Substitutions in a minibinder against a xylose isomerase-like TIM barrel protein

A tyrosine on a target loop is the landmark of the site, which also includes glycine-rich loops and a mix of aromatic and charged side chains. The target is a xylose isomerase-like TIM barrel domain-containing protein, and the binder is a 63-residue minibinder. All structures and binding outcomes here are predictions from modeled complexes, not measurements.

Target sequence: MKIGVSLYSFYGYAQDNSLGVKGCIDKAAEWGIEGLDFIEVGLGYEDYLVYAADIKKHCVSAGIEPVCFCTGADFVNTPSGDIKSEIAKVKRNVDIAAVYGCKVMRHDVTGGFNSSIKVGRGYDNAIEIMVPAIREVTRYAEEKGVVTCVENHGFFSQDAARVEKLINAVNEKNFGALVDMGNFTCADEDSTKSVGLMAPYARHAHAKDFHIKSGSLDSPGEGWFNSRAGNYLRGSIIGHGNVAVRQCIDVLKRSGYNGYLAIEFEGMEDPLRGISVGFNNLKRYAGR

Starting binder: MKYVLFVSESYAFIVERLKEENPDLDITVVYSDLGNSKEEREYRKRPYIRVHVGGYLFFLYKE

Structure prediction before any mutation:
């Protein structure tokens, strides 16, 4: 397995008044990180194509591979206006992924139904809406040489069984999972069990770790958030938290997954420290 | 304390959840789906707090 990093992990260092995106790419390459995941920036489509081409050129110069473009989508609530418009937006993100040189694009699917909707608001109701849209997107992406995938996050589409059900309902070879080993704990799931279920569908993977405390304790304060069941979570340096990261890697390997592990650091520590320490732990866990 | 969140409209319903879980935070949401904003880049220079919702991490910039 190769080890990457999401640009998301750099926080403020990716801003123009610090290292910037290109400086963060250089830092990752200096540490020996092999690939990058990209996140959305606030650019219009034509400007974004120019930007993505420039960033790809910098990755080539630094000797680091563009891996995954991580984007949002909501096929249920259709913030673009309607389902056709939302599909068109996600297809434009596929074009941007291709210009970045990414072989994989993650898109979201929905955050769930508006709270005013009281019936017909289950995951099965969402699947009926989402499946045709996801099929159209992934068939378009296949023509561009881009694999599409869904990530386990956002509560509504986060449980391993829900995401597995969606992938099988879509039933497209070009569509699978971005498996984030930490994010299952936001739904109070055992990461090793959930990774075991999802590993056969993995097209990309995030390595993420959390500190986890029982919801029966007093709130630990700033930097902590609640899981679905009210346990306390805080982002961790990979290897310092409560996620069984090494075991999750072993499960991915045994399933035949040979893609990237991209670091997604969400801890309170300085990002340069959090990424570099986490990278050293991941090298050890992955037998590198 | 007033905060500003810049986010894609694709996350609007996750942002609804974020507000529900943090009722004491005064948050102005600016949706930035298709634009590049000088305002957003100036806000990104400011101090921020981090708020999580189901594995999503949001940066709330101090106004």
């Amino acid at each position: 397995m190769k080890i990457g990093v999401s640009l998301y992990s750099f926080y403020g260092y990716a801003q123009d008044n610090s290292l910037g995106v290109k400086g963060c790419i250089d830092k990752a390459a200096e540490w020996g990180i092999e690939g990058l995941d990209f996140i959305e920036v606030g650019l219009g489509y034509e400007d974004y194509l120019v930007y993505a081409a420039d960033i790809k050129k910098h990755c080539v110069s630094a000797g680091i591979e563009p891996v995954c473009f991580c984007t949002g989508a909501d096929f249920v609530n259709t913030p673009s206006g309607d389902i056709k418009s939302e599909i068109a937006k996600v297809k434009r993100n596929v074009d941007i992924a291709a210009v970045y040189g990414c072989k994989v694009m993650r898109h979201d699917v929905t955050g769930g139904f508006n709270s005013s909707i009281k019936v017909g608001r289950g995951y099965d109701n969402a699947i009926e809406i989402m499946v045709p849209a996801i099929r159209e997107v992934t068939r378009y992406a296949e023509e561009k040489g881009v694999v599409t995938c869904v990530e386990n996050h956002g509560f509504f589409s986060q449980d391993a069984a829900r995401v597995e059900k969606l992938i099988n309902a879509v039933n497209e070879k070009n569509f699978g999972a971005l498996v984030d080993m930490g994010n299952f704990t936001c739904a109070d799931e055992d990461s090793t069990k959930s990774v075991g279920l999802m590993a056969p569908y993995a097209r990309h993977a995030h390595a993420k770790d959390f500190h986890i405390k029982s919801g029966s304790l007093d709130s630990p304060g700033e930097g902590w958030f609640n899981s679905r069941a009210g346990n306390y979570l805080r982002g961790s340096i990979i290897g310092h938290g409560n996620v069984a990261v090494r075991q999750c890697i072993d499960v991915l390997k045994r399933s035949g997954y040979n893609g990237y592990l991209a670091i997604e650091f969400e801890g309170m520590e300085d990002p340069l420290r959090g990424i570099s320490v986490g990278f050293n732990n991941l090298k050890r866990y992955a037998g590198r | 304390m007033k905060y500003v969140l810049f986010v894609s409209e694709s996350y609007a319903f996750i942002v609804e959840r974020l507000k529900e879980e943090n009722p004491d935070l005064d948050i102005t949401v600016v949706y930035s789906d298709l634009g590049n904003s000088k305002e957003e880049r100036e806000y990104r220079k400011r101090p921020y707090i981090r708020v999580h919702v189901g594995g999503y991490l949001f940066f709330l910039y101090k106004e």

Each candidate carries substitutions in the binder and is compared with the baseline, the best design up to that point.

1. The first candidate changes N to I at position 36. This loop asparagine packs against target L43 and forms a backbone hydrogen bond with target G42. In the variant, the predicted interaction is preserved, and the baseline stands. I36 makes no steady contact, but binder L34 and G35 now bond to the G42 backbone, which may compensate.

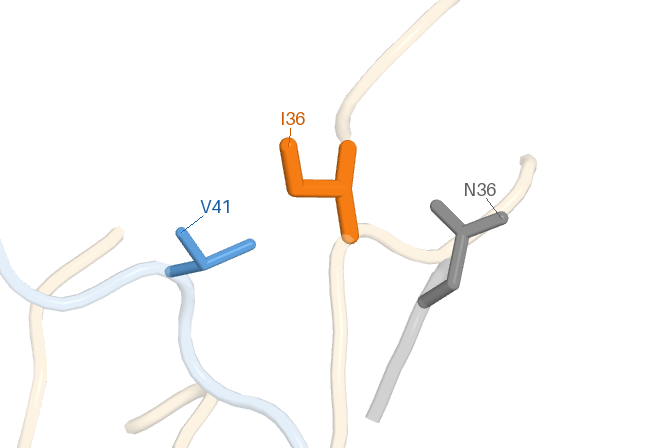
N to I at position 36 near target V41, with the old binder laid onto the new pose, the old side chain gray, the new one orange and the target blue. Only one of the repeated predictions is pictured each time, with dashes for its possible hydrogen bonds; the discussion ignores those that don't recur across predictions.

2. The same asparagine, beside target G42 and L43, changes from N to E at position 36. The predicted result is neutral, so the baseline is kept. E36 retains the backbone bond to G42 and binder G35 adds its own, while the packing on L43 disappears. This loop seems to work through its main chain, which would explain why both hydrophobic and acidic side chains are tolerated.

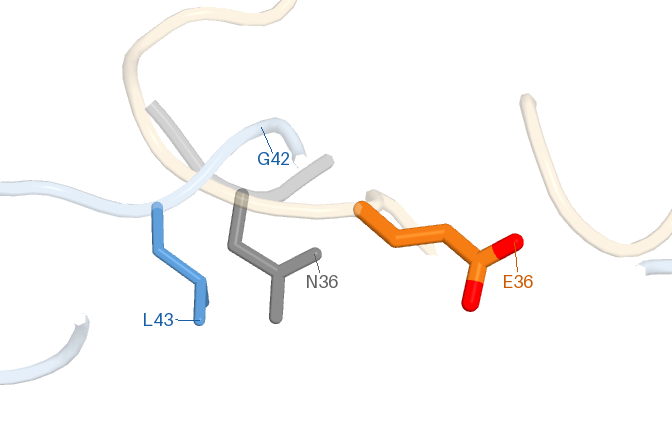
N to E at position 36, with target G42 and L43.

3. This candidate combines D to E at position 26, R to Y at position 44 and Y to K at position 61. Binder D26 has no steady contact, helical R44 packs on target Q15 and bonds to it through its backbone, and Y61 only grazes Q15. The modeled mutant looks equivalent to the baseline and is not adopted. Y44 still packs on Q15 without the hydrogen bond, and the other positions stay peripheral.

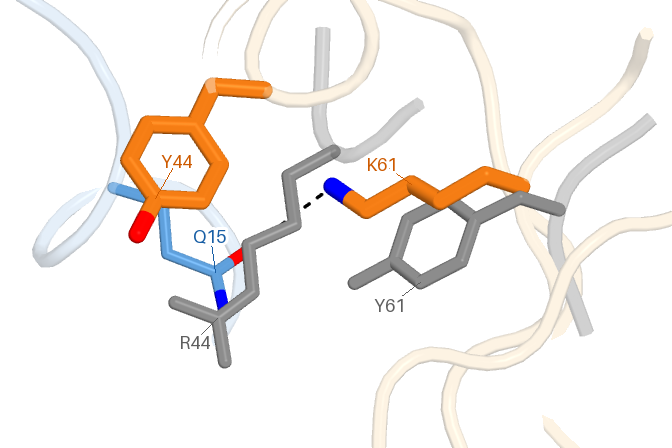
R to Y at position 44 and Y to K at position 61, with target Q15.

4. Next is Y to N at position 56. This strand tyrosine hydrogen bonds to target D108 and H153 and packs against them and G154. Carrying the substitution, the complex is predicted to be less stable than the baseline, which is retained. No reliable pose emerges. Asparagine can form hydrogen bonds, but it probably lacks the reach and ring surface to replace tyrosine here.

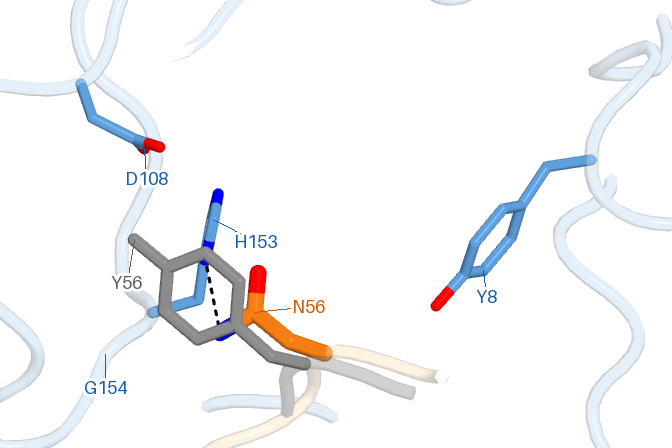
Y to N at position 56, with target Y8, D108, H153 and G154.

5. A loop residue changes from S to M at position 10. The serine lies against target G72 and A73 and hydrogen bonds to target K89. The predicted interaction is greatly weakened, and the candidate is dropped. Its placement is uncertain, so any explanation is tentative: methionine removes the hydroxyl and may be too long for a spot so near the target backbone.

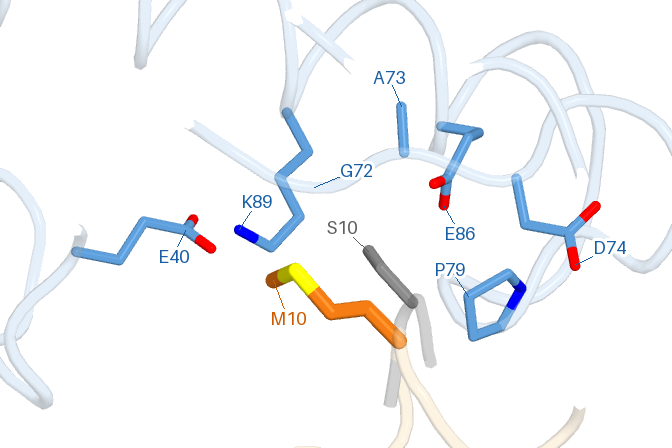
S to M at position 10, with target residues including G72, A73 and K89.

6. This candidate joins E to D at position 9, S to P at position 10 and R to E at position 41. Binder E9 packs on target P79, S10 contacts target G72, A73 and K89, and R41 has no steady partner. The prediction is a large setback, with no dependable pose, and the baseline holds. Proline removes the hydroxyl and constrains the loop, making it a plausible cause, though the substitutions cannot be separated.

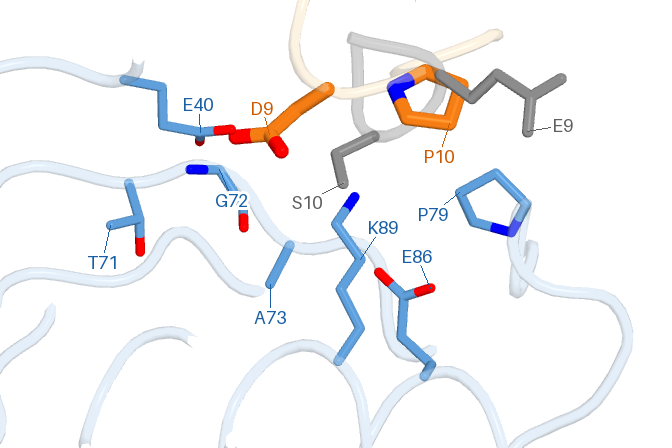
S to P at position 10 and E to D at position 9, laid onto the earlier design's pose, with target residues including G72, A73, P79 and K89.

7. A single substitution, E to A at position 9, replaces the glutamate that packs on target P79. The modeled mutant looks about level with the baseline and is not carried forward. A9 hardly reaches P79, which suggests that neither this packing nor the negative charge contributes much.

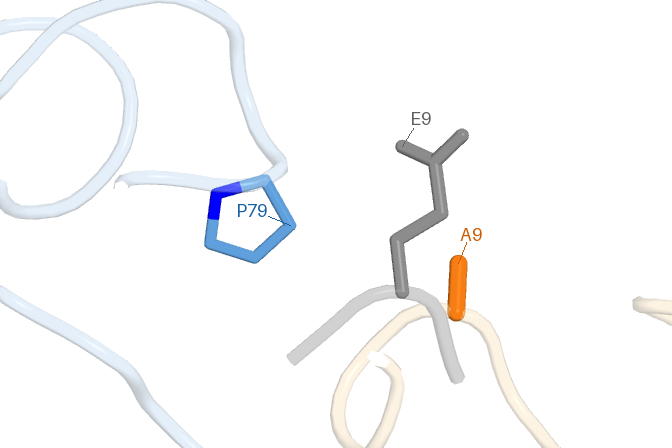
E to A at position 9, with target P79.

8. The next candidate has Y to S at position 11. The binder's Y11 rests on target G72 and hydrogen bonds to its backbone. The computed complex appears less stable than the baseline, which remains. The variant cannot be placed reliably. Serine keeps a hydroxyl, but it likely cannot cover the exposed glycine backbone as a flat ring does.

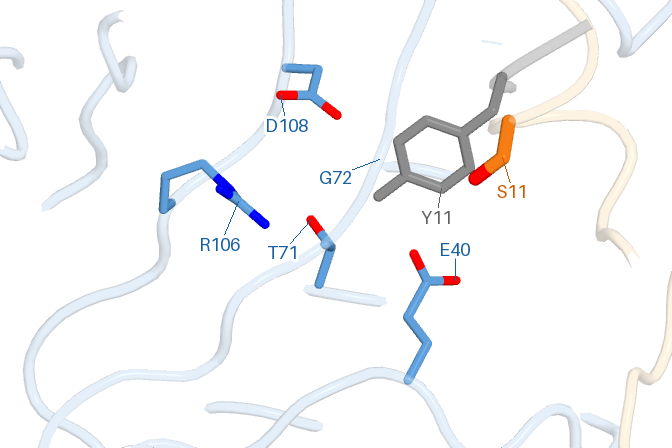
Y to S at position 11, with target residues including T71, G72 and R106.

9. A strand residue changes from R to M at position 50. The arginine packs on target Y11 and M268, and hydrogen bonds to Y11 and the backbone of target E266 and G267. The predicted interaction is greatly strengthened, and this candidate becomes the baseline. M50 keeps only the packing on target Y11, so the contacts alone do not explain the gain. Possibly the arginine's bonds do not repay the cost of stripping water from its charge, whereas methionine covers the ring without that penalty.

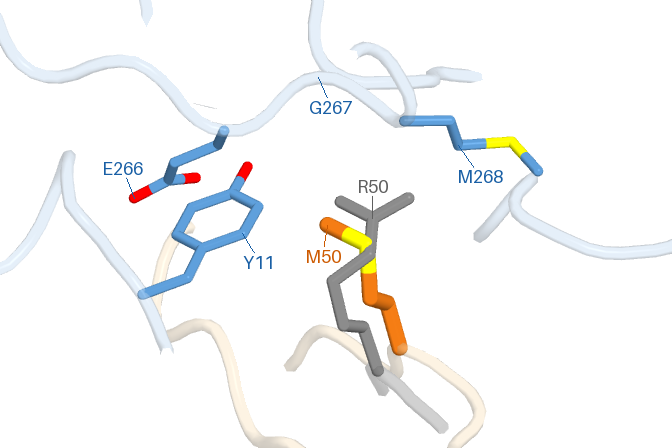
R to M at position 50, with target Y11, E266, G267 and M268.

10. This candidate combines E to M at position 9, R to W at position 44 and Y to K at position 61. In the new baseline, binder E9 grazes target P79, R44 packs on and hydrogen bonds to target Q15, and Y61 has no steady contact. The prediction is an improvement, and all three substitutions are carried forward. W44 spreads across target Y11, G12 and Q15, while M9 and K61 remain marginal. The binder's Y11 also gains a hydrogen bond to target R106. The broad indole ring is a plausible contributor, but no candidate isolates it.

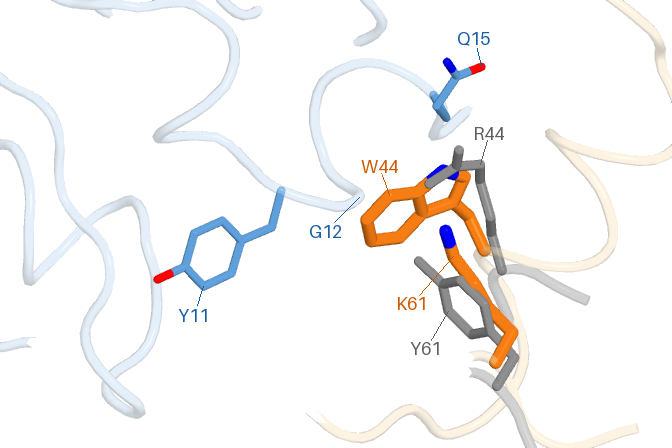
R to W at position 44 and Y to K at position 61, with target Y11, G12 and Q15.

11. The following candidate has Y to K at position 11. The binder's tyrosine now bonds to target R106 as well as bonding to and packing on target G72. The modeled mutant looks like a large step backward and is set aside. K11 only brushes target D108, and binder S8 loses a hydrogen bond to target E40, although M50 gains packing on target G267. As with serine, loss of the ring is a likely cause, and a positive charge near R106 may add to it.

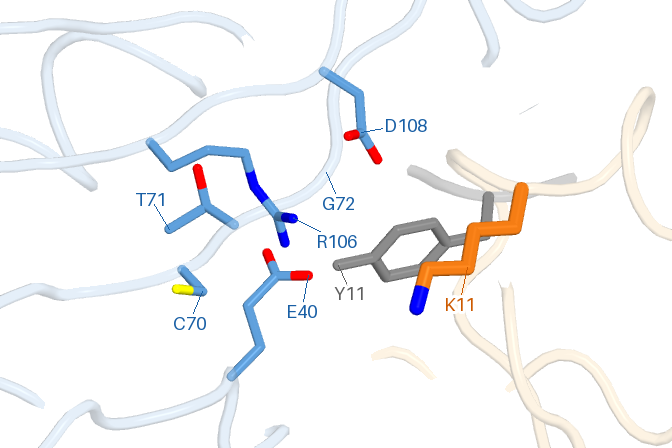
Y to K at position 11, with target residues including E40, G72, R106 and D108.

12. This candidate carries F to Y at position 13, R to L at position 41 and F to T at position 59. Binder F13 packs on target N77 and the loop from G111 to N114, R41 on target Q15, and F59 on target Y8 and Y11. The complex is predicted to be far less stable than the baseline, which is kept. Y13 shifts toward target D74, T110 and G111 and bonds to D108, while L41 and T59 make no steady contact. Binder W44 also loses target Y11, and Y56 its packing on D108. Lost packing probably outweighs the new bond, but no single substitution can be blamed.

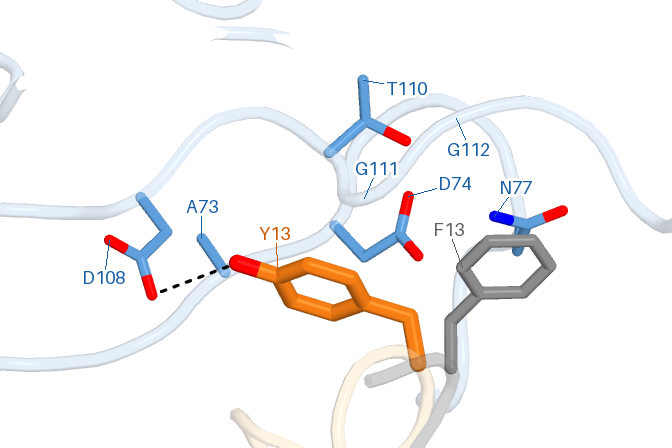
F to Y at position 13, with target residues including D74, N77, D108, T110 and G111.

13. Next come S to Q at position 8, E to M at position 40 and Y to W at position 56. Binder S8 bonds to target E40, the binder's own E40 grazes target Q15, and Y56 bonds and packs at target D108 and H153, beside G154. The predicted interaction is greatly weakened, leaving the baseline in place. Q8 bonds to the backbone of target E40, M40 packs on Q15, and W56 keeps the packing without the hydrogen bonds. Other contacts shift, including loss of the bond from binder Y11 to target R106. The missing tyrosine hydroxyl may matter, though it is not tested alone.

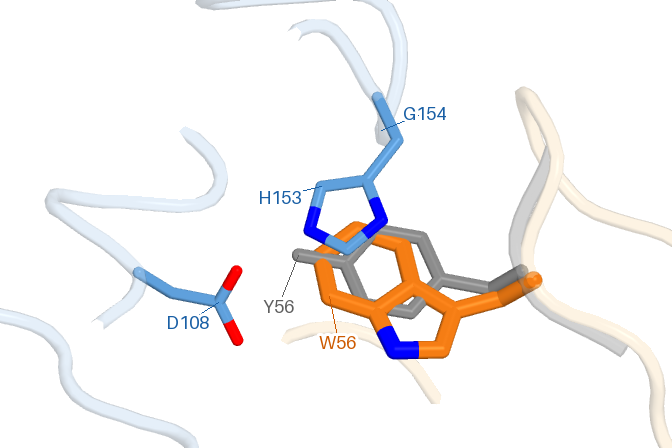
Y to W at position 56, with target D108, H153 and G154.

14. A single substitution, F to V at position 59, replaces the strand phenylalanine that packs on target Y8 and Y11. The prediction is a large setback, and the candidate is discarded. V59 scarcely reaches Y8, and binder W44 loses its packing on target Y11 and G12, although K61 gains a bond to target Q15. Hydrophobicity alone seems insufficient, as the ring may both cover the tyrosines and support W44. Threonine at this position in candidate 12 fits the same reading.

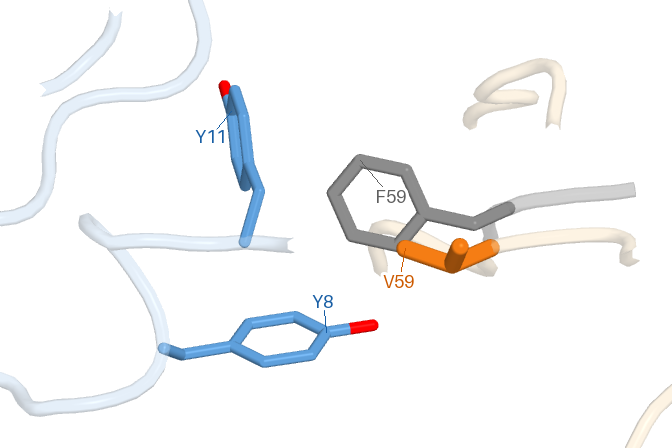
F to V at position 59, with target Y8 and Y11.

15. A helical residue changes from R to Y at position 17. The arginine lightly touches target G111, G154 and F155. The modeled mutant looks much like the baseline and does not replace it. Y17 only grazes G111, suggesting a peripheral position. Elsewhere, binder S8 and S37 gain bonds to target K89 and G42, respectively, perhaps offset by binder D33 approaching the like charge of target E40.

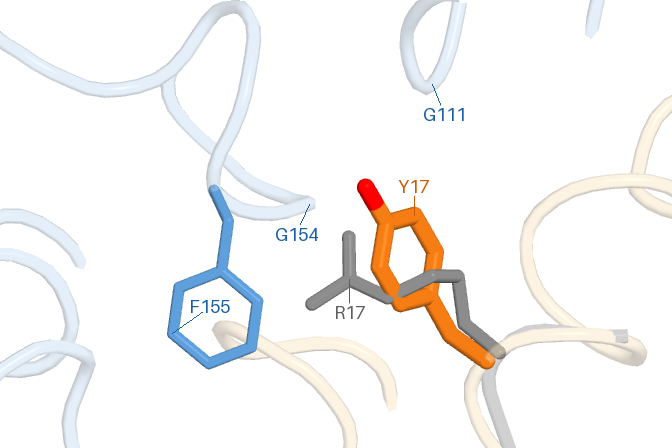
R to Y at position 17, with target G111, G154 and F155.

16. This candidate combines E to S at position 21, Y to F at position 56 and L to T at position 57. Binder E21 grazes target F155, and Y56 contacts target D108, H153 and G154. L57 packs on target Y8, Y11 and E266, with a backbone bond to Y8. The computed complex appears far less stable than the baseline, which stands. S21 stays marginal, and F56 packs on H153 and G154 without hydrogen bonds. T57 keeps Y8 and bonds to E266 but leaves target Y11. Binder S8 and Y11 lose their hydrogen bonds, while F13 gains packing. Both the missing hydroxyl and the reduced hydrophobic cover may contribute.

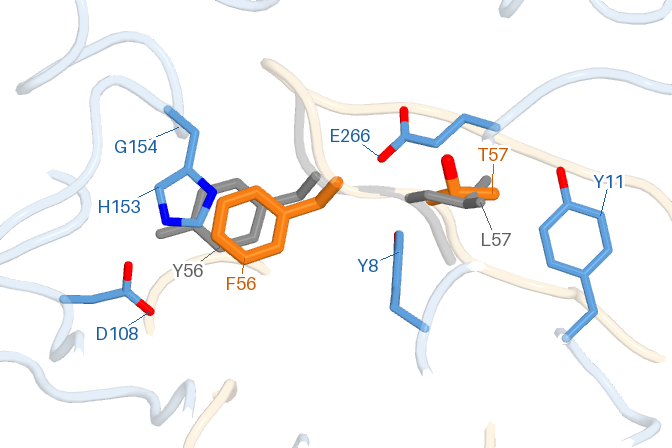
Y to F at position 56 and L to T at position 57, with target Y8, Y11, D108, H153, G154 and E266.

The best design overall is candidate 10, which has a confidently modeled interface and is predicted to bind far better than the start. It carries R to M at position 50, E to M at position 9, R to W at position 44 and Y to K at position 61.

Final binder: MKYVLFVSMSYAFIVERLKEENPDLDITVVYSDLGNSKEEREYWKRPYIMVHVGGYLFFLKKE

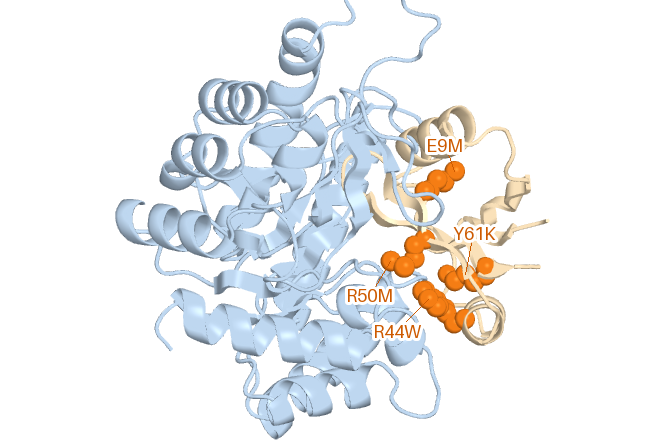
The whole final complex, with the target pale blue, the binder pale orange and the side chains that differ from the start as orange spheres.

The predictions favor hydrophobic cover around target Y8 and Y11, supplied by binder M50, F59, L57 and W44. The evidence is most direct for methionine over arginine at position 50 and for a large ring at position 59; W44 and L57 are varied only in combinations. Tyrosine is favored at binder position 11, against target G72 and R106, and at position 56, against target D108 and H153, probably because both sites need a ring together with a hydroxyl. Small, polar serine suits position 10.

Binder F13 on the target's G111 to N114 loop, H52 on target F225 and E266, and V53 on target F155 also carry the modeled interface, as do backbone bonds from G54 and G55, though none is tested alone. Positions 9, 17 and 36 tolerate the single substitutions tried. The predictions disfavor a long side chain at position 10, a charged arginine at position 50, and replacing the rings at positions 11, 56 and 59 with small or flexible side chains.